The target is enterochelin esterase from Chitinophaga.

Target sequence: MVRNDFVYAPQLDREVVLDIYQYSDLPRVLLLVNDGQELRKMQISSLLDNIQLPVVIVGIHAGPRRLQEYGVAGHPDFQGNGAEADRYAAFITNTLLPLYPQWKHLRLGIAGFSLGGLSALDIVWRHADLFSFAGVCSGSLWWRDVPLGPGYSDEQHRIIHRIIAEDEFKPGLQFFFECGTEDETADRNGNGVIDAIDDTQDLIKILASKGYSDITYYEIPGGRHDMATWEVALQRMLRLPYFAGG

Starting nanobody, with residues numbered sequentially along the chain: QVQLQESGGGLVQAGGSLRLSCAASGNISSILAMGWYRQAPGKERELVASIYSNGRTNYADSVKGRFTISRDNAKNTVYLQMNSLKPEDTAVYYCAASAIRILEPGPLPVGLATYWGQGTQVTVSS

Modelled complex:
Amino acid sequence: MVRNDFVYAPQLDREVVLDIYQYSDLPRVLLLVNDGQELRKMQISSLLDNIQLPVVIVGIHAGPRRLQEYGVAGHPDFQGNGAEADRYAAFITNTLLPLYPQWKHLRLGIAGFSLGGLSALDIVWRHADLFSFAGVCSGSLWWRDVPLGPGYSDEQHRIIHRIIAEDEFKPGLQFFFECGTEDETADRNGNGVIDAIDDTQDLIKILASKGYSDITYYEIPGGRHDMATWEVALQRMLRLPYFAGG
Amino acid sequence: QVQLQESGGGLVQAGGSLRLSCAASGNISSILAMGWYRQAPGKERELVASIYSNGRTNYADSVKGRFTISRDNAKNTVYLQMNSLKPEDTAVYYCAASAIRILEPGPLPVGLATYWGQGTQVTVSS
Repeated sequence: MVRNDFVYAPQLDREVVLDIYQYSDLPRVLLLVNDGQELRKMQISSLLDNIQLPVVIVGIHAGPRRLQEYGVAGHPDFQGNGAEADRYAAFITNTLLPLYPQWKHLRLGIAGFSLGGLSALDIVWRHADLFSFAGVCSGSLWWRDVPLGPGYSDEQHRIIHRIIAEDEFKPGLQFFFECGTEDETADRNGNGVIDAIDDTQDLIKILASKGYSDITYYEIPGGRHDMATWEVALQRMLRLPYFAGG
Repeated sequence: QVQLQESGGGLVQAGGSLRLSCAASGNISSILAMGWYRQAPGKERELVASIYSNGRTNYADSVKGRFTISRDNAKNTVYLQMNSLKPEDTAVYYCAASAIRILEPGPLPVGLATYWGQGTQVTVSS
């Protein structure tokens, strides 16, 4: 079953459209998905119905201020984007989740694509007492507060890599990362590996070095920065054990 | 965590053979892939061969038909049989392991090798 809800978000000063996908009477997982307007265009309903996954999926539609509402809370990028990322996180934790007390007992995850993937990771990491899963498809993990140039280094200026590297271990987190091999083909360090893949694999190494053992990586041959690729990624993500009944 | 110990390196004449071993210890149930990498002086570390827990193997083009990777699950040991050795095979050979679940895997990327051995020198004399 798919239904639509409309929720006023005081934190965002706007109405938020939610698409709610539920095909099991006994859900065990609640998955929030950023860019719900794009998720709506994907044909995931037949997968969910055919498999009867014990998951409720909530597509949270982005608004006109998407470039401000997604990002790393408190850490705008070098162009000033993402300045309202703390407000989006607060909408989820203080308005959205309390409106659905019937889901309070479910395992809770967030997934997203591109900038929405970065936002999903940031929210899960900052709220690891609530969330246990981050799904990051073609994440904008380049997110930096310094422009490229002589003063820039990948090790110091990728904001989410630095935050995760410096923070304490947070138990109970699982991660899914996806990259397409033709996803925005820039290569900052000239090593023959595109930035999307380098940034993602570097973060995976940081997570692994901190002791996280539930990390899945999916590299899609020929995959691009587009919804067709991310539909494949999402379908494969939903087959992970995290989403199984059990 | 996981510890990896290489053995079997040494000096060999061109055309000869060596067998490298890599024994894994510690939290070995977390290991999902193992591989051999090599680094010659002044060069980048490169994949030689990898083996996944399901038995899938991958080889660098430069070693196909000459090198064979295999695994003994009872001993938690991965082997690299190196035949028809050439002077250009001279390098430090590193054992690596990954605890990352890689969907639809190709060659094990160096960026996802999460544990490393200390390396063993292989020198092929002309």

All structures here are predictions, and computation rather than experiment decides whether a mutation strengthens, weakens or maintains binding.

What happens if the nanobody's CDR3 loop takes I102→V and L112→E? The modelled interaction gets much weaker, with no reliable pose. In the baseline, here the starting design, I102 only grazes target Y217, while L112 rests against target Q201, I204 and Y217. A charge on that largely nonpolar patch is probably costly, though the mutations are not tested separately.

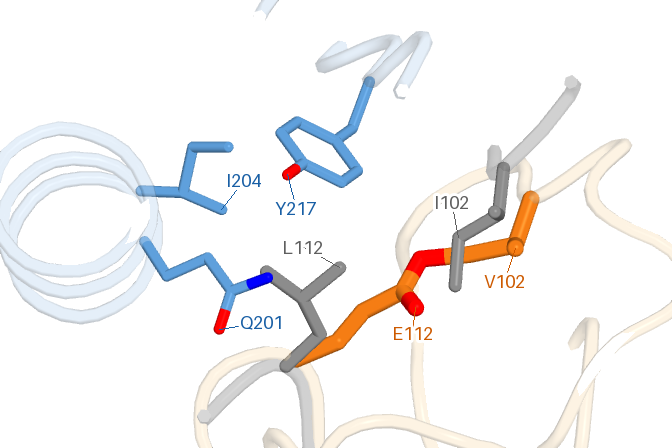
L112→E and I102→V are overlaid on the baseline pose near target Q201, I204 and Y217, with old side chains gray, new ones orange and target residues blue. Only one of the repeated predictions is pictured each time, with dashes for its possible hydrogen bonds; the description keeps to bonds found in a majority of the models.

How does the binder fare with L103→P and L112→A? Predicted binding falls sharply, and no pose is trustworthy. L103 normally lies against target T216, Y218 and R236 and hydrogen-bonds, backbone to backbone, with target Y217. Proline lacks the amide hydrogen for such strand pairing, and alanine probably leaves the space at 112 underfilled.

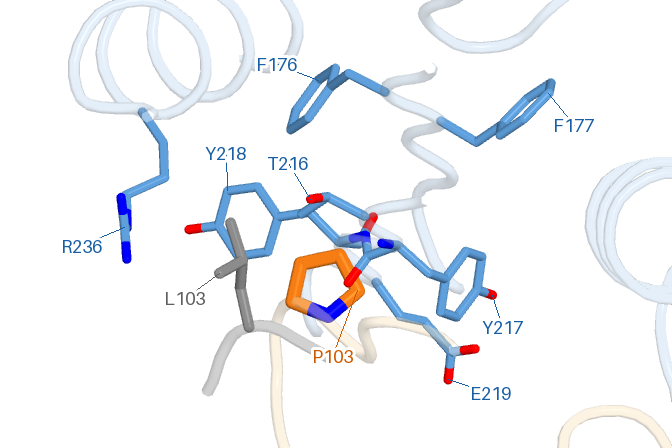
L103→P is overlaid on the baseline pose beside target T216, Y217, Y218 and R236.

What about R101→A with P109→L? The modelled interaction is far weaker, and the binder's placement is uncertain. R101 pairs its backbone with target I215 and Y217, and also leans on and hydrogen-bonds to target T216; P109 just brushes target Q201. Alanine may offer T216 too little, or losing proline may loosen the loop.

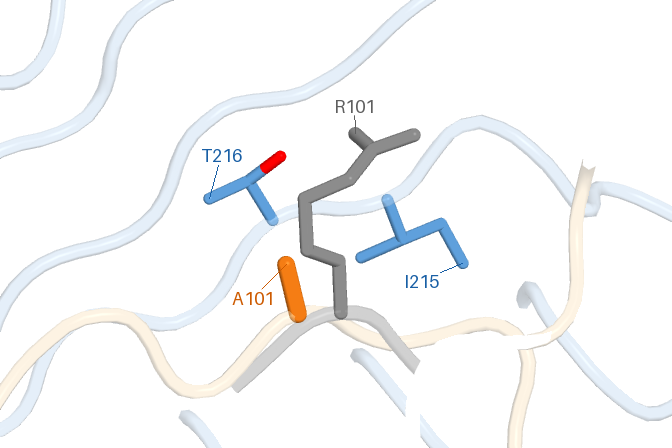
R101→A is shown with target I215 and T216.

Suppose the binder carries E104→D and L112→P? Again the modelled interaction weakens greatly, leaving no dependable pose. The baseline's E104 touches and hydrogen-bonds to target Y218, which the shorter aspartate might not reach. Proline at 112 could both constrain the loop and withdraw leucine's nonpolar contact.

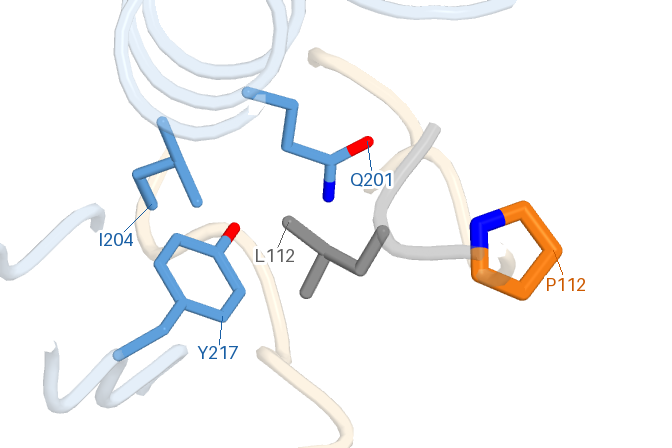
L112→P is overlaid on the baseline pose near target Q201, I204 and Y217.

Where do E104→Y and L112→M lead? To a weaker modelled interaction. Y104 lies against target E219, giving up the contact and hydrogen bond with target Y218. M112, flexible and nonpolar, keeps all of leucine's partners. The visible loss is at 104, although methionine may also fit less snugly.

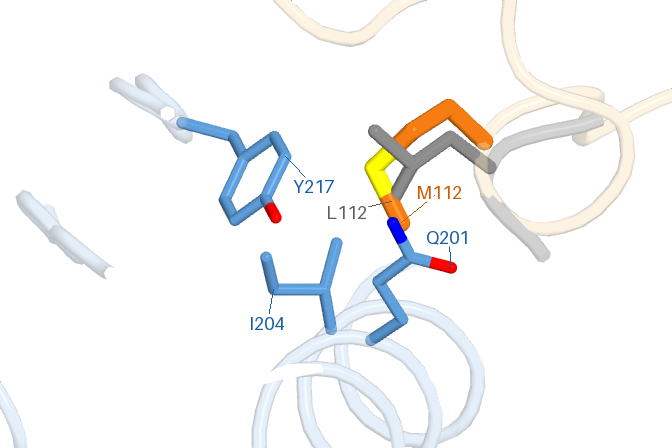
L112→M is shown among target Q201, I204 and Y217.

What do the isomer swaps I100→L and L103→I do? They make the modelled interaction much weaker, with no convincing pose. The binder's I100 sits on target I204 and I215, where a helix meets a strand, and L103 lies further along that strand. Both swaps preserve size and greasiness but move a branch point, so shape seems to matter at one or both positions.

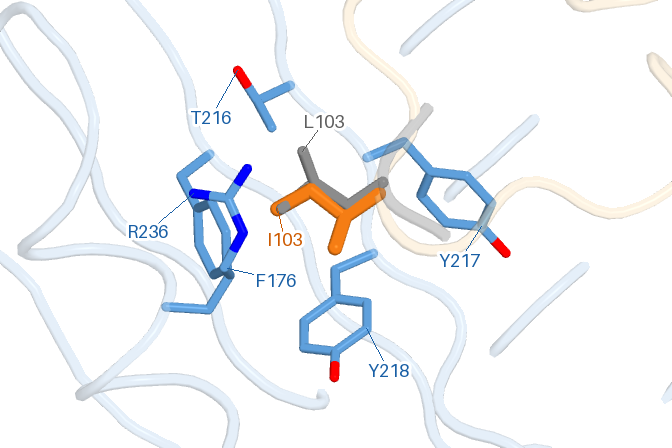
L103→I is shown with target F176, T216, Y218 and R236.

And if the mutations are R101→H and L103→F? Predicted binding drops steeply, and the complex cannot be placed with confidence. Both residues normally form backbone hydrogen bonds with the target strand around Y217. Rigid rings may sit poorly against target T216 and Y218 and disturb that pairing.

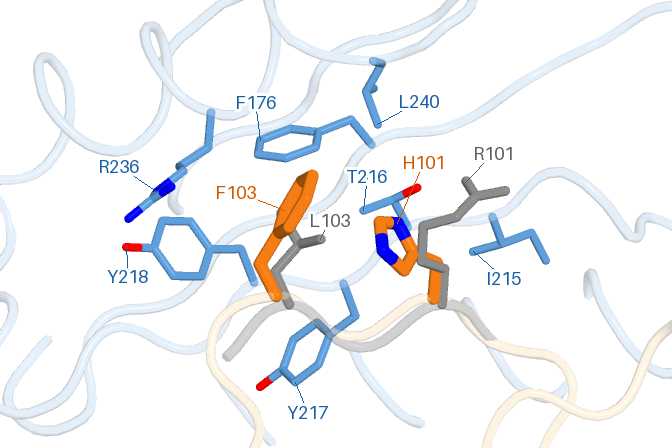
R101→H and L103→F are shown near target I215, T216, Y218 and R236.

What follows from G111→E with L112→I? A much weaker modelled interaction. Like glycine, E111 only skims target Q201 and K205, and it now also approaches the acidic target D202. I112 holds target Q201 and I204 but loses Y217. Charge repulsion and the lost aromatic contact could each contribute.

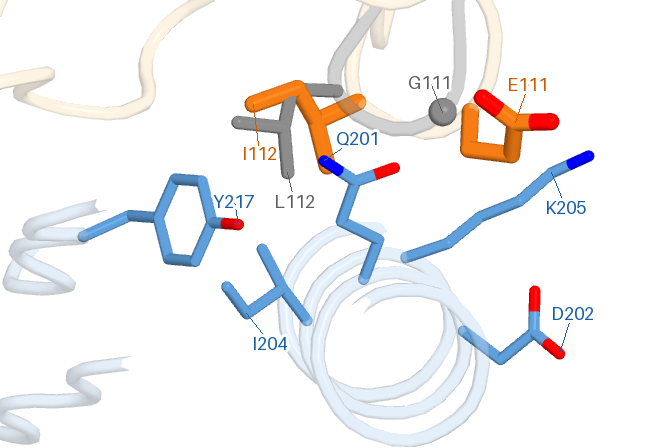
G111→E and L112→I are shown with target Q201, D202, I204, K205 and Y217.

How does R101→F do alongside P109→L? The modelled interaction is far weaker, with no credible pose. Phenylalanine's side chain cannot hydrogen-bond to target T216 as arginine's can. But this candidate shares P109→L with the one carrying R101→A, so leucine at 109 could underlie both results.

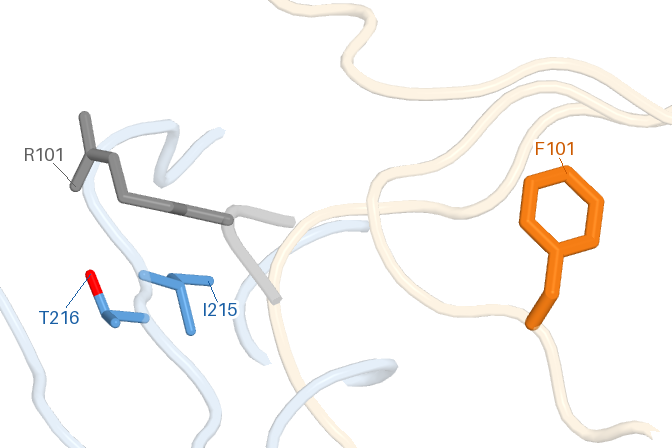
R101→F is overlaid on the baseline pose beside target I215 and T216.

What comes of G111→W and L112→V? The modelled interaction gets weaker. W111 spreads over target Q201, I204, K205 and Y217, while V112 loses steady contact altogether. Elsewhere, binder A99 meets target S213 and binder I102 settles on target Y217, but binder I100 leaves target I215. Tryptophan appears to take over leucine's patch without fully replacing it.

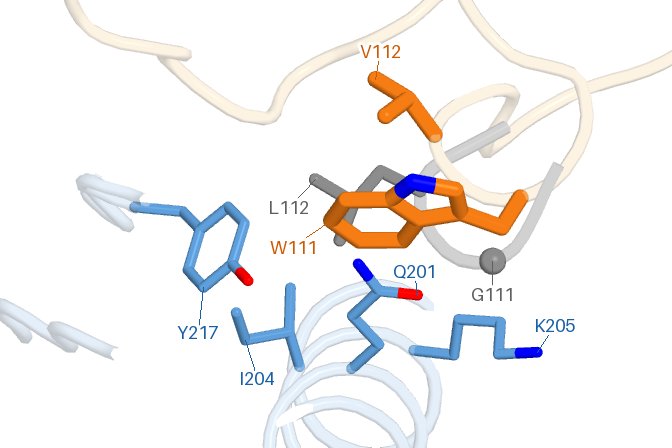
G111→W and L112→V are shown with target Q201, I204, K205 and Y217.

What is the effect of A99→N and G111→A? The modelled interaction gets stronger, and this candidate becomes the baseline. N99 lightly touches target Y212 as well as S213, A111 still only skims target Q201 and K205, and binder P109 now rests on Q201. These small shifts hardly explain the gain; alanine may steady the loop, being less flexible than glycine.

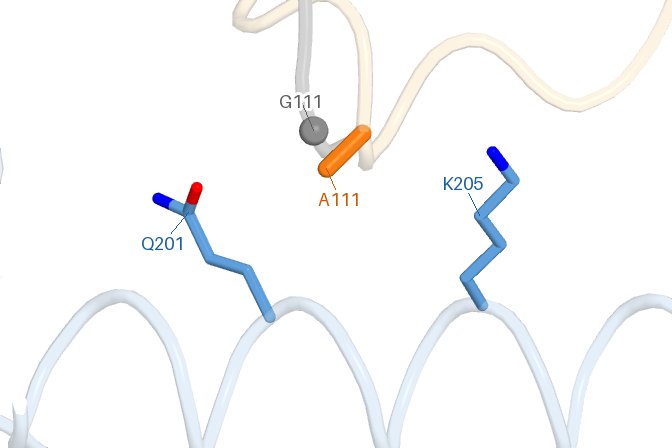
G111→A is shown beside target Q201 and K205.

On this baseline, what do I100→L and R101→L bring? A large fall in predicted binding. L101 keeps the backbone hydrogen bonds and the contact with target T216, but L100 retains only target I215 and loses I204. Binder P109 also slips off target Q201. Isoleucine's shape may be what bridges helix and strand, which fits the earlier candidate with L100.

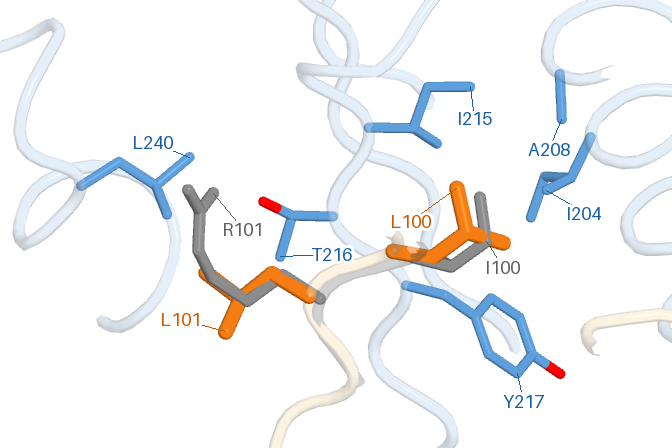
I100→L and R101→L are shown with target I204, I215, T216 and Y217.

What if the binder takes I102→A and T114→V? The modelled interaction weakens. A102 grazes target Y217 as isoleucine does, and V114 sits on target A208 as threonine does, so the mutated residues' contacts leave the result unexplained. Binder P109 loses its hold on target Q201, perhaps through a shift in the loop.

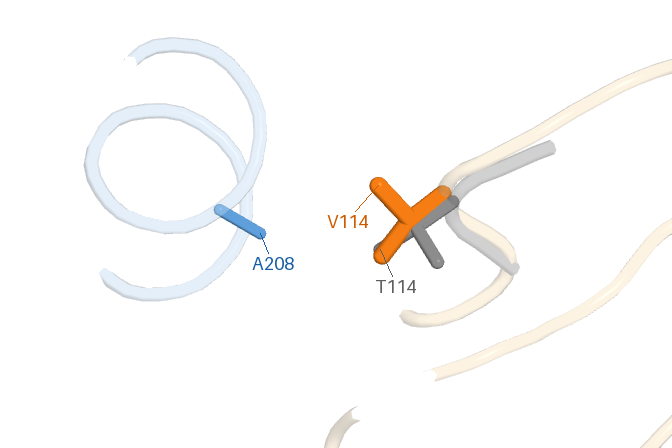
T114→V is shown against target A208.

How about histidines, N99→H and P109→H? The modelled interaction strengthens, and both are carried forward. Where asparagine made only glancing contact, H99 lies against target A208 and S213 and hydrogen-bonds to the backbone of target Y212. H109 keeps proline's contact with target Q201 and adds hydrogen bonds to it and to target E219. Binder P105 also reaches target P221. Histidine's flat, polar ring seems to suit both sites, though their shares of the gain are unknown.

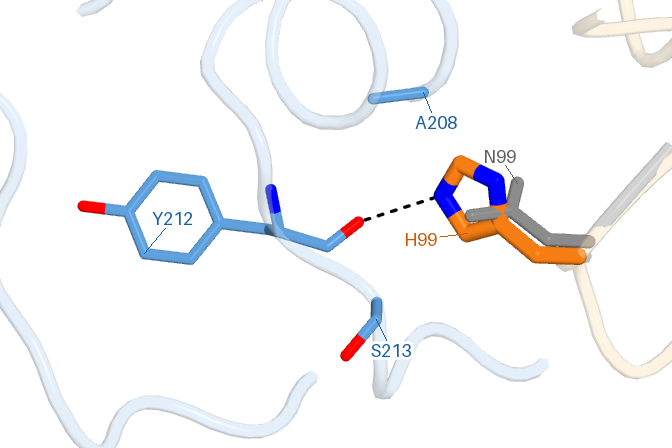
N99→H is shown with target A208, Y212 and S213.

What happens with R101→K and L103→F? The modelled interaction becomes much weaker, and no reliable pose emerges. Lysine keeps arginine's charge and much of its length, whereas phenylalanine puts a broad ring where leucine nestles against target T216, Y218 and R236. Crowding there would also fit the earlier candidate with F103.

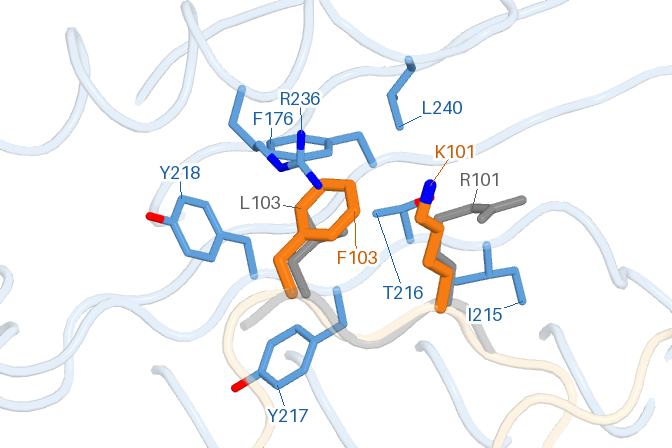
R101→K and L103→F are shown near target F176, T216, Y218 and R236.

And R101→K paired with H99→T? The modelled interaction is essentially unchanged, so the baseline stays. K101 preserves the backbone pairing and the contact with target T216, despite nearing the like charge of target R236. T99 gives up histidine's hydrogen bond and merely brushes target S213. Lysine's acceptability here points to F103 as the previous candidate's problem, and H99 appears replaceable.

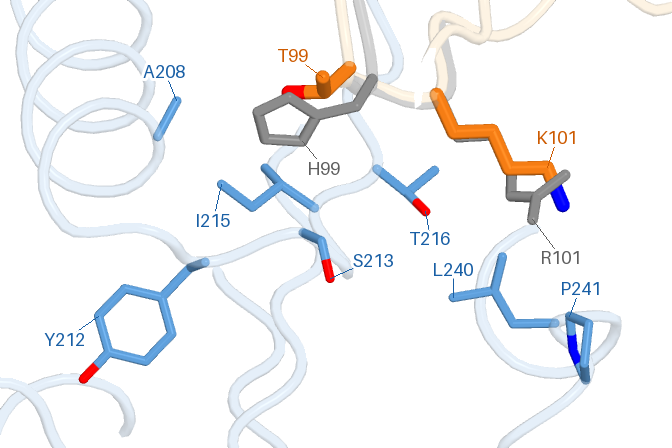
H99→T and R101→K are shown with target A208, Y212, S213, I215 and T216.

What do Y52→F, in CDR2, and A111→T achieve? The modelled interaction gets stronger, and the candidate becomes the baseline. Neither tyrosine nor phenylalanine at 52 makes steady contact with the target. T111 settles against target Q201 and K205, which alanine only skims. A small polar side chain plausibly suits this helix face, although an indirect effect of F52 is possible.

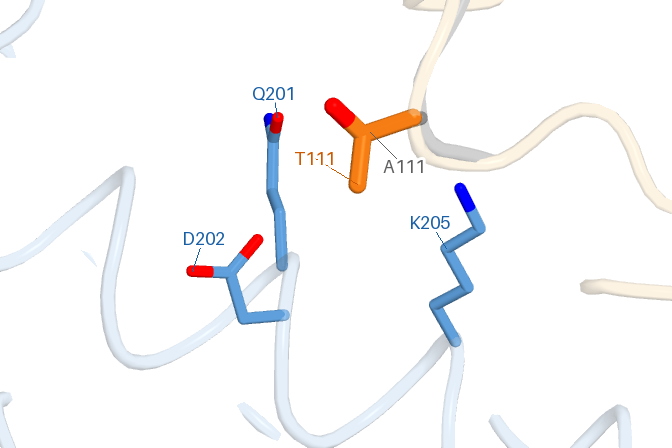
A111→T is shown with target Q201, D202 and K205.

That candidate is the best overall. It differs from the start by Y52→F, A99→H, P109→H and G111→T, its predicted binding is far stronger, and its interface is modelled with confidence.

Final sequence: QVQLQESGGGLVQAGGSLRLSCAASGNISSILAMGWYRQAPGKERELVASIFSNGRTNYADSVKGRFTISRDNAKNTVYLQMNSLKPEDTAVYYCAASHIRILEPGPLHVTLATYWGQGTQVTVSS

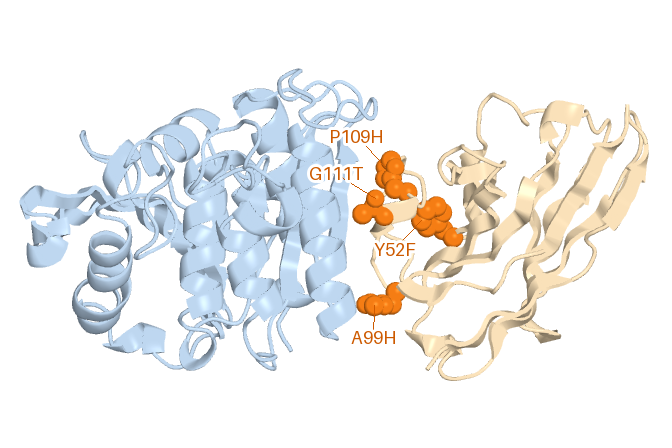
The final complex is shown with the target pale blue, the binder pale orange and the side chains that differ from the start as orange spheres.

So what does this target want? The predictions favor a CDR3 that pairs with the target strand from I215 to Y217 through the backbones of binder residues 101 and 103, while covering the neighbouring helix. Nonpolar side chains of particular shapes appear to anchor it: I100 on target I204 and I215, L103 on target T216, Y218 and R236, and L112 on target Q201, I204 and Y217. Binder position 101 accepts a long, basic side chain, arginine or lysine.

Around that core, the predictions favor modest polar residues on the binder: histidine at 109 for target Q201 and E219, threonine at 111 for target Q201 and K205, and, less strictly, histidine at 99 for the target loop at Y212 and S213. Binder P105 adds contact with target P221.

They argue against reshaping the binder's anchors, even conservatively, and especially against a ring at 103, a charged or shortened side chain at 112, or an acid at 111. Because every candidate changes a pair of residues, each of these preferences remains an inference.